Side-chain changes in a minibinder against a DUF4279 protein

The target was a DUF4279 domain-containing protein from Pseudomonadota, possibly one domain of a longer chain. Its binding site comprised two extended stretches of backbone, a neighboring helix and nearby loops.

Target sequence: MHHEDTTLASNKGRAYFGLSGYHFNPDDITRLIGLEPTKTNAAGASGALDKPVISTWEMSTEEVTDDVDIYVLTDLLTKQIEPVKDKIIQVIESHNLSPRLGVELTLSIDKDEECPEVGFGGRTTRLMSEIGAFINVDYKLSERI

Starting minibinder, 63 residues: PLRDIEVLSVDEVRHPDGSLTISVQLRLLEPPDWFPLIIRGDDLYLRSPEGEVRIAYVERRRR

Here is the predicted structure of the unmutated complex.
């Protein structure tokens, strides 16, 4: 029983940088970039499809469940990716990949008072623009409508 | 300046538990030095020195 001034502690957030494309082996991307991904999905794992099969290669932060600060999360990814920017651009071109920087946020909105700012510093926006990445923002609202 | 982005899509998914996920995909037309997005209610806003501009929203009636 307690009072909900701690509602912000129930927000959850993570950031990720992902590459997606058709029929590529994520292990090739790891080798070419020299950076270990957090998560991959290879096309064959989903079974045979009538349509092109999508594979993914992703770098993700841990999901933060207390004191969510999106700037910190996206800055962390930027620092990890920036040193290998040219290799990322090369694999995007050679493997026809779609790059993206994403934020996933789950909001506890019992109070609707404090949402984390979804923010990106200039280092991040310049890096993503050079890579040609889309920006994805996903936010989940509990029991709102 | 407030239009240095392109909103490519806004999608909503209602889950069986009653929650709602809003997914926004953006393209940066020119990379800003700082890019703050604010969630107010269901909507996504870009904050600037001139104020806040709504860049994504869930289609619903306001009465």

The binder's second strand formed backbone hydrogen bonds with target Ile135, Val137, Tyr139 and Leu141, and its third strand with target Val118 and Phe120. The loop between them lay against the target helix at Thr125, Arg126 and Ser129. All structures and binding changes described here were predicted by computation, not observed. Each variant was made from, and compared with, the best design so far.

The first mutation was L26V, in the binder's second strand, where Leu26 packed against target Ile135 and shared a backbone hydrogen bond with it. The variant was predicted to bind no differently and was not kept. Valine preserved both interactions, suggesting that a smaller hydrophobic side chain sufficed.

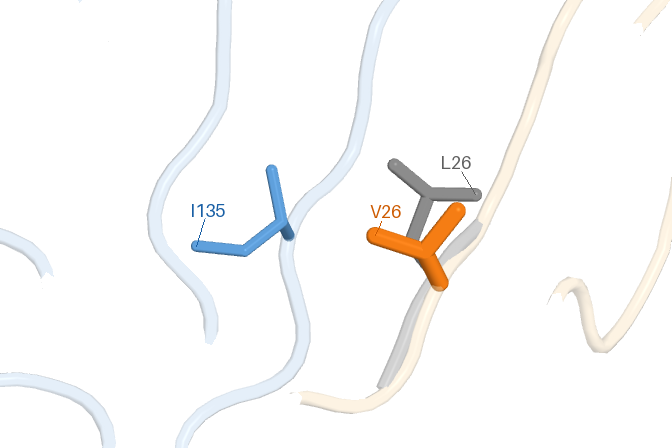
L26V beside target Ile135, with the old side chain in gray, the new one in orange and target residues in blue. These views use one predicted model apiece and draw its polar contacts as dashes; the text follows the consensus of the predictions, so the two can differ.

L26E placed a carboxylate at the same position beside target Ile135. The complex was predicted to form far less readily, and leucine stayed. Glu26 held the backbone hydrogen bond but lost the packing, and the binder shifted, giving up contacts that included its Ile22 against target Tyr139. A charge was probably costly to bury on a surface that suited leucine and valine.

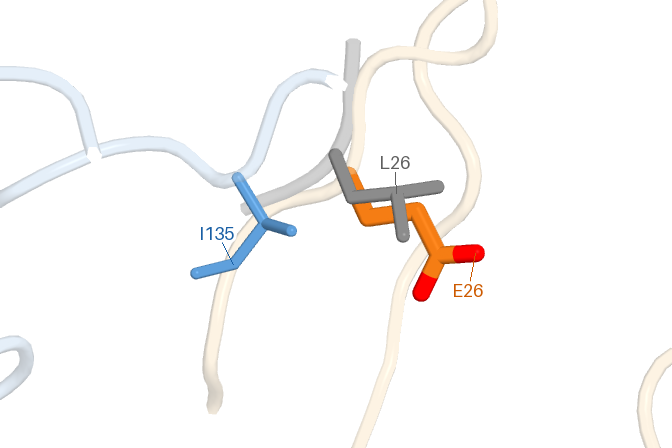
L26E beside target Ile135.

D33Y/L37I changed the binder's loop and third strand. Asp33 had a backbone hydrogen bond to target Gly122 and a salt bridge to Arg126, while Leu37 hydrogen-bonded to and packed against target Val118. Predicted affinity was lower, and the pair was discarded. Both backbone bonds survived, but the salt bridge and the Val118 packing disappeared. Neither mutation could be blamed individually.

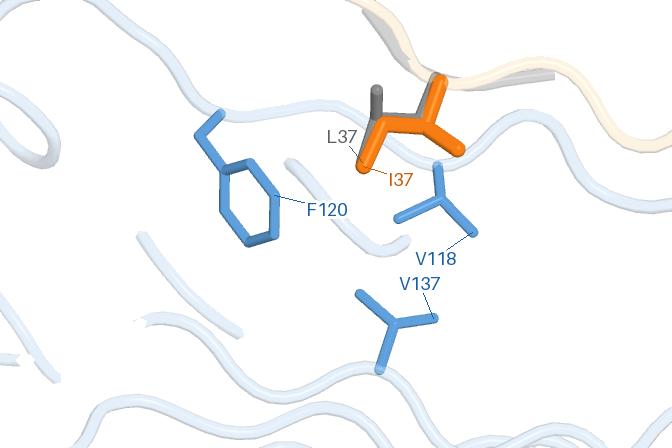
L37I with target Val118, Phe120 and Val137.

D17T altered a binder loop residue that only grazed target Glu143. The prediction was no change in binding, so aspartate remained. Thr17 found no lasting partner, consistent with a position at the margin of the site.

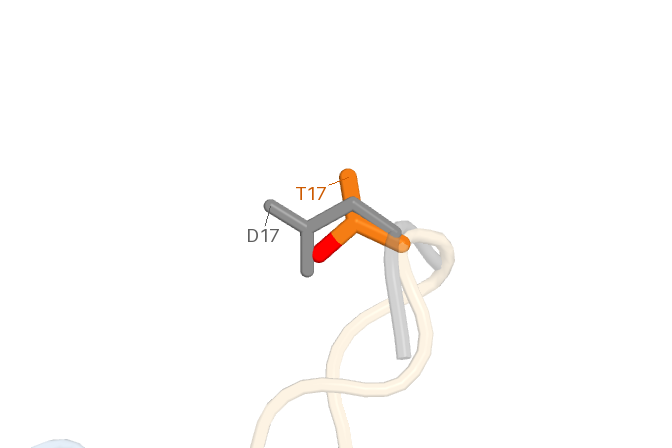
D17T, with no target residue near enough to draw.

I38T lay in the binder's third strand, where isoleucine packed against target Glu117. The computed outcome was a gain in binding, and this became the best design so far. Thr38 still touched Glu117. Binder Leu20, Phe35 and Leu37 gained packing on target Leu141, Ile135 and Val137, respectively, while binder Trp34 left target Tyr71. Threonine retains the branched shape that favors strands, and its hydroxyl may have suited a charged neighbor better.

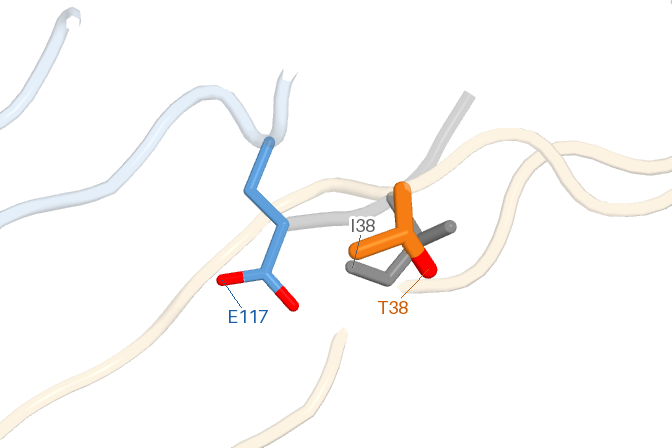
I38T beside target Glu117.

D17A removed the carboxylate from binder Asp17, which now had no stable contact with the target. The modelled interface bound about as well, and the mutation was dropped. Alanine made no contact either, so the charge appeared to contribute little.

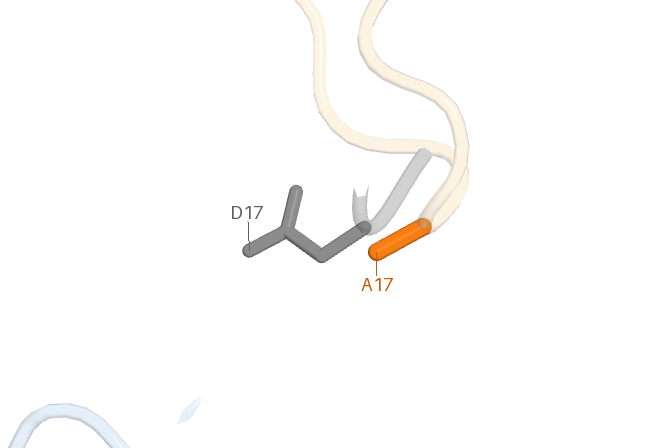
D17A, with no target residue close enough to show.

D33P replaced the binder aspartate that paired with target Gly122 through its backbone and Arg126 through its side chain. The complex was expected to form as readily, and proline was not adopted. Pro33 kept the backbone bond without the salt bridge. That bridge therefore seemed dispensable, and its loss alone was an unlikely explanation for the D33Y/L37I result.

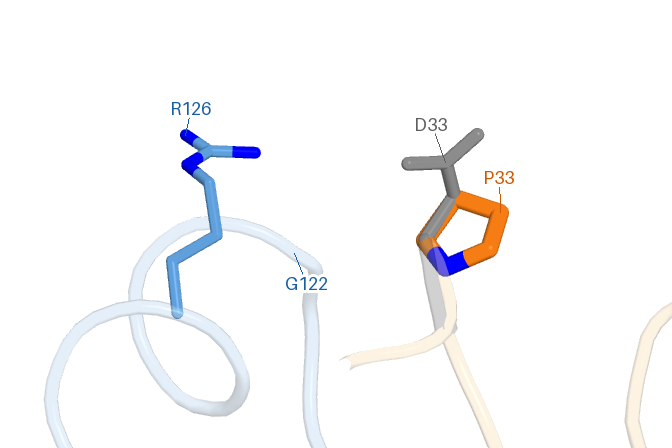
D33P with target Gly122 and Arg126.

P1S/T21S changed the binder's first residue, which had no persistent target contact, and Thr21 in its second strand, which brushed target Tyr139. Affinity came out higher in the prediction, and both serines entered the best design so far. Ser1 remained free of the target, while Ser21 lightly touched target Tyr139 and Lys140. These contacts did not explain the gain, and neither mutation was tested alone.

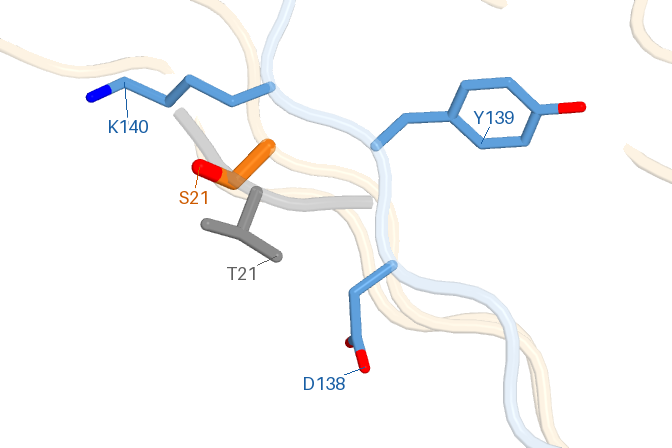
T21S with target Asp138, Tyr139 and Lys140.

Q25M removed an amide from the binder's second strand, where Gln25 packed on target Phe134 and hydrogen-bonded to Asn136. The prediction was a loss of binding, and glutamine was retained. Methionine still lay against Phe134 but lacked the bond to Asn136. The position probably needed both a chain long enough to meet the ring and a polar tip.

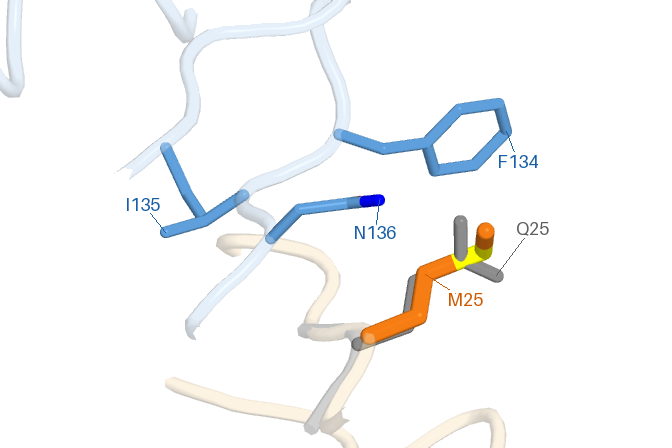
Q25M with target Phe134, Ile135 and Asn136.

R27F put an aromatic ring on the same binder strand, where Arg27 was making only marginal contact with target Phe134. The computed outcome was no real change in binding, and arginine stayed. Phe27 packed against target Gly132, Ala133 and Phe134, so extra contact at this end of the strand did not appear to help.

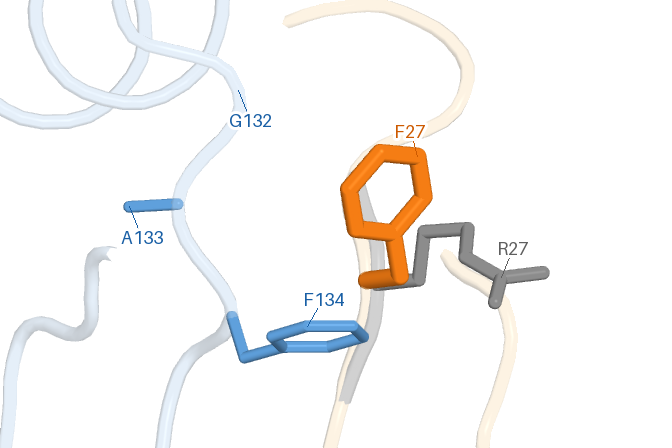
R27F with target Gly132, Ala133 and Phe134.

V24I/P32M combined strand and loop mutations. Binder Val24 had a backbone hydrogen bond to target Val137, and binder Pro32 both packed against target Thr125 and bonded to it through the backbone. The variant was predicted to bind worse and was set aside. Ile24 added packing on target Val137 and Tyr139, but binder Met32 and Pro31 no longer packed on Thr125, and binder Leu44 left Tyr139. Losing proline may have loosened the loop, or isoleucine may have crowded its neighbors; the pair could not distinguish these possibilities.

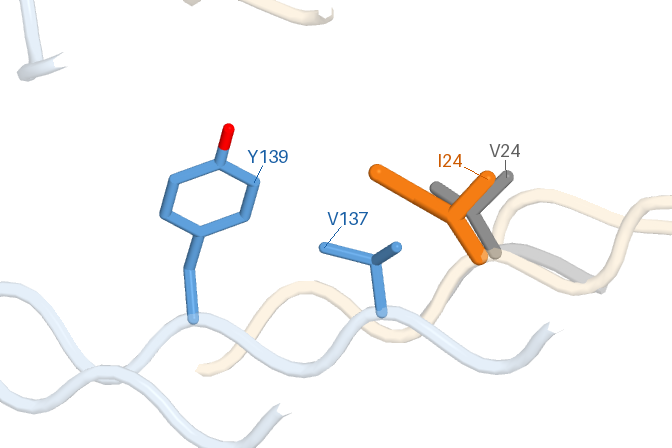
V24I with target Val137 and Tyr139.

R63E reversed the charge of the binder's terminal residue, which had no regular partner on the target. The complex was predicted to form just as readily, and the change was not kept. Glu63 was likewise unengaged, which probably made its charge unimportant.

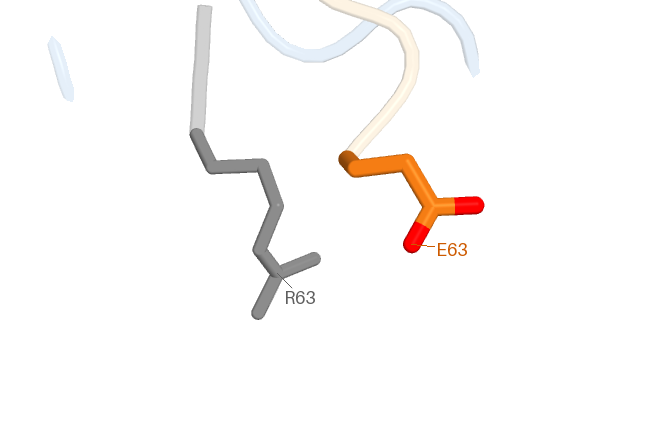
R63E, with the old binder laid onto the new pose and no target residue near enough to draw.

L28M affected the end of the binder's second strand, where leucine packed on both target Thr125 and Ile135. Modelled affinity stayed about where it was, and leucine remained. Met28 kept Thr125 and exchanged Ile135 for target Met128 and Ser129. A flexible hydrophobic chain apparently found an equivalent seat along the helix.

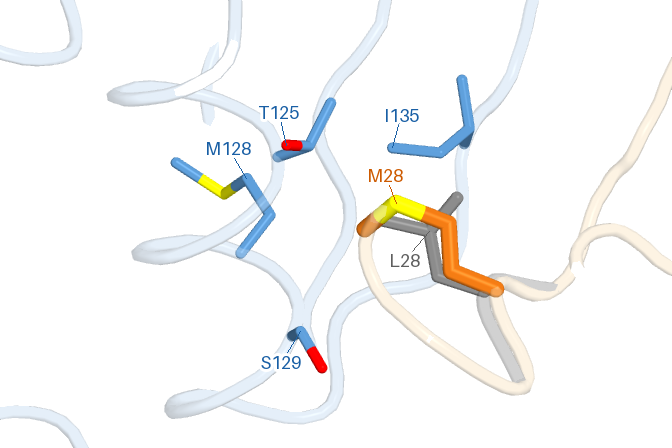
L28M with target Thr125, Met128, Ser129 and Ile135.

L28N substituted a short amide for the same leucine against target Thr125 and Ile135. The prediction was a large loss of binding, and the variant was rejected. Asn28 hydrogen-bonded to the backbone of Thr125 but lost the packing. Binder Pro31 also left target Thr125 and Ser129, and binder Phe35 lost its backbone bond to target Phe120. Nonpolar bulk here, whether leucine or methionine, probably kept the following loop seated.

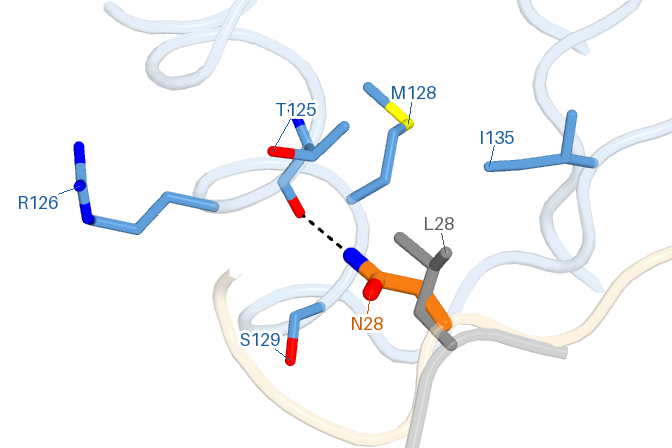
L28N with target Thr125, Arg126, Met128, Ser129 and Ile135.

P36A changed a proline in the binder's third strand that rested against target Glu117. The computed outcome was a gain in binding, making this the best design so far. Ala36 maintained that contact, binder Thr38 lost its own with Glu117, and binder Leu37 gained packing on target Tyr139. Proline lacks a backbone NH and fits poorly within strands, so its removal may have let this strand settle.

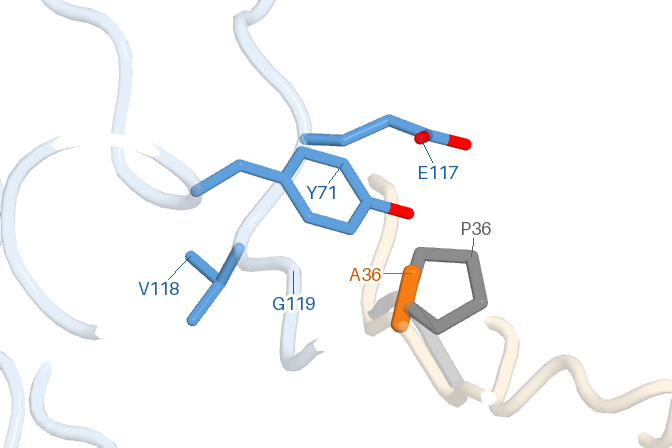
P36A with target Tyr71, Glu117, Val118 and Gly119.

R27K/R60L replaced binder Arg27, lightly touching target Phe134, and Arg60, in the tail against target Ile109. The variant was predicted to bind no differently and was not carried forward. Lys27 packed on Phe134 and hydrogen-bonded to the backbone of target Gly132, while Leu60 extended its contacts to target Leu141, Ser142 and Glu143. Binder Leu28 lost target Ile135, which may have offset these peripheral additions.

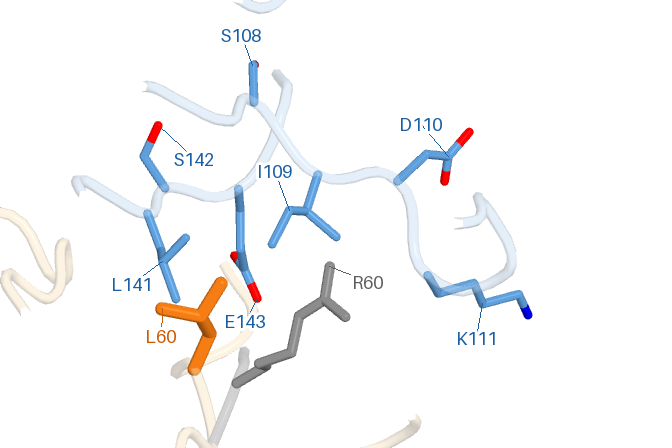
R60L with target residues including Ile109, Leu141, Ser142 and Glu143.

A36S/L37F changed adjacent residues in the binder's third strand. Ala36 touched target Glu117, while Leu37 had a backbone bond to target Val118 and packed on Val137 and Tyr139. The complex was expected to form about as readily, and neither mutation was kept. Ser36 added a hydrogen bond to Glu117, and Phe37 packed on target Val118, Phe120 and Val137 but not Tyr139. The binder's tail gained backbone bonds to target Ile109 and Lys111, while binder Leu28 and Ile39 lost target Ile135 and Leu141, respectively. Gains and losses may have balanced.

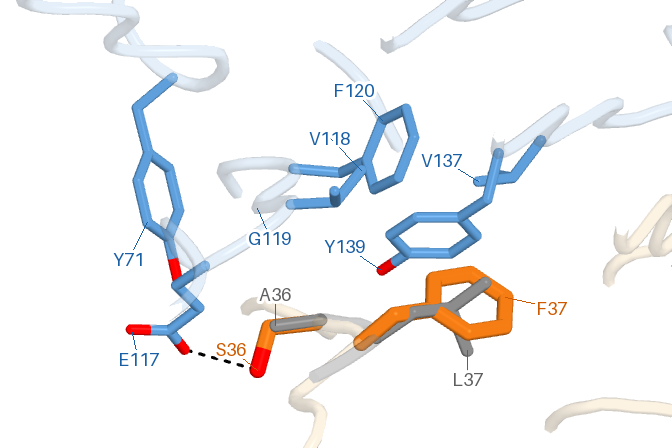
A36S/L37F with target residues including Glu117, Val118, Phe120, Val137 and Tyr139.

D17E lengthened binder Asp17, still without a settled target contact. Predicted affinity was essentially unchanged, and aspartate stayed. Glu17 only skimmed target Lys140, apparently too loosely for the opposite charges to matter.

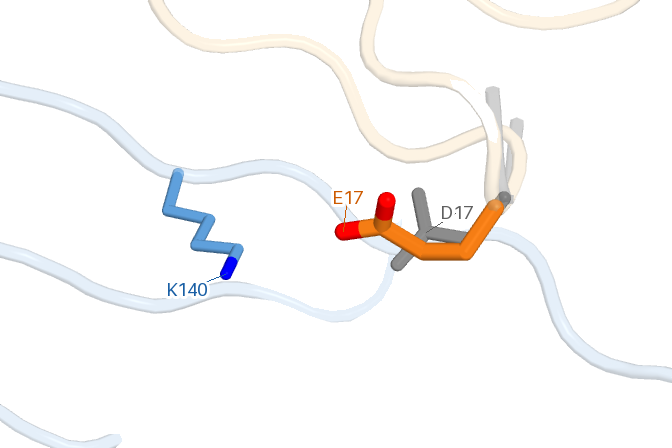
D17E near target Lys140.

The best design overall carried P1S/T21S/P36A/I38T. It was predicted to bind far better than the starting design, and its interface was modelled with confidence.

Final sequence: SLRDIEVLSVDEVRHPDGSLSISVQLRLLEPPDWFALTIRGDDLYLRSPEGEVRIAYVERRRR

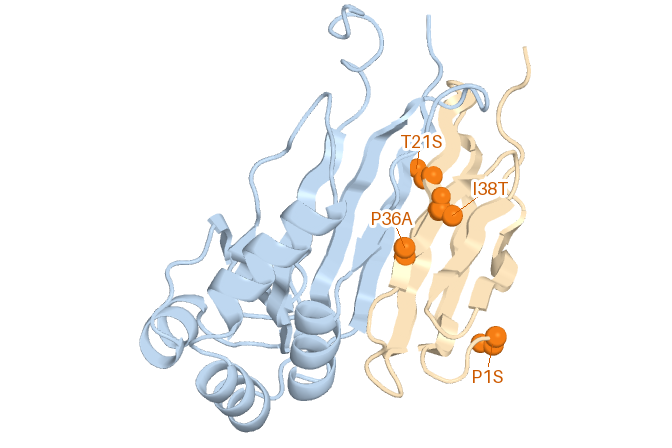
The whole final complex, with the target in pale blue, the binder in pale orange and side chains that differ from the start as orange spheres.

For this target, the predictions favored a binder that paired its backbone with both stretches of the site, through positions 20, 22, 24 and 26 on one strand and 35 and 37 on the other. They favored hydrophobic side chains at binder positions 26 and 28, near target Ile135 and Thr125, where a carboxylate at 26 or a short amide at 28 caused the largest predicted losses. Glutamine at 25, reaching both target Phe134 and Asn136, was preferred to methionine. The best design also kept binder Pro31 and Pro32 against the target helix, and Ile22, Leu37, Ile39 and Leu44 around target Tyr139.

Beside target Glu117, the predictions favored alanine over proline at binder position 36 and threonine over isoleucine at 38. The serines at 1 and 21 were supported only as a pair, just as D33Y/L37I and V24I/P32M were disfavored only as pairs. The salt bridge from position 33 appeared optional, and the changes tried at 17, 27, 60 and 63 brought no predicted benefit, even when they added contacts.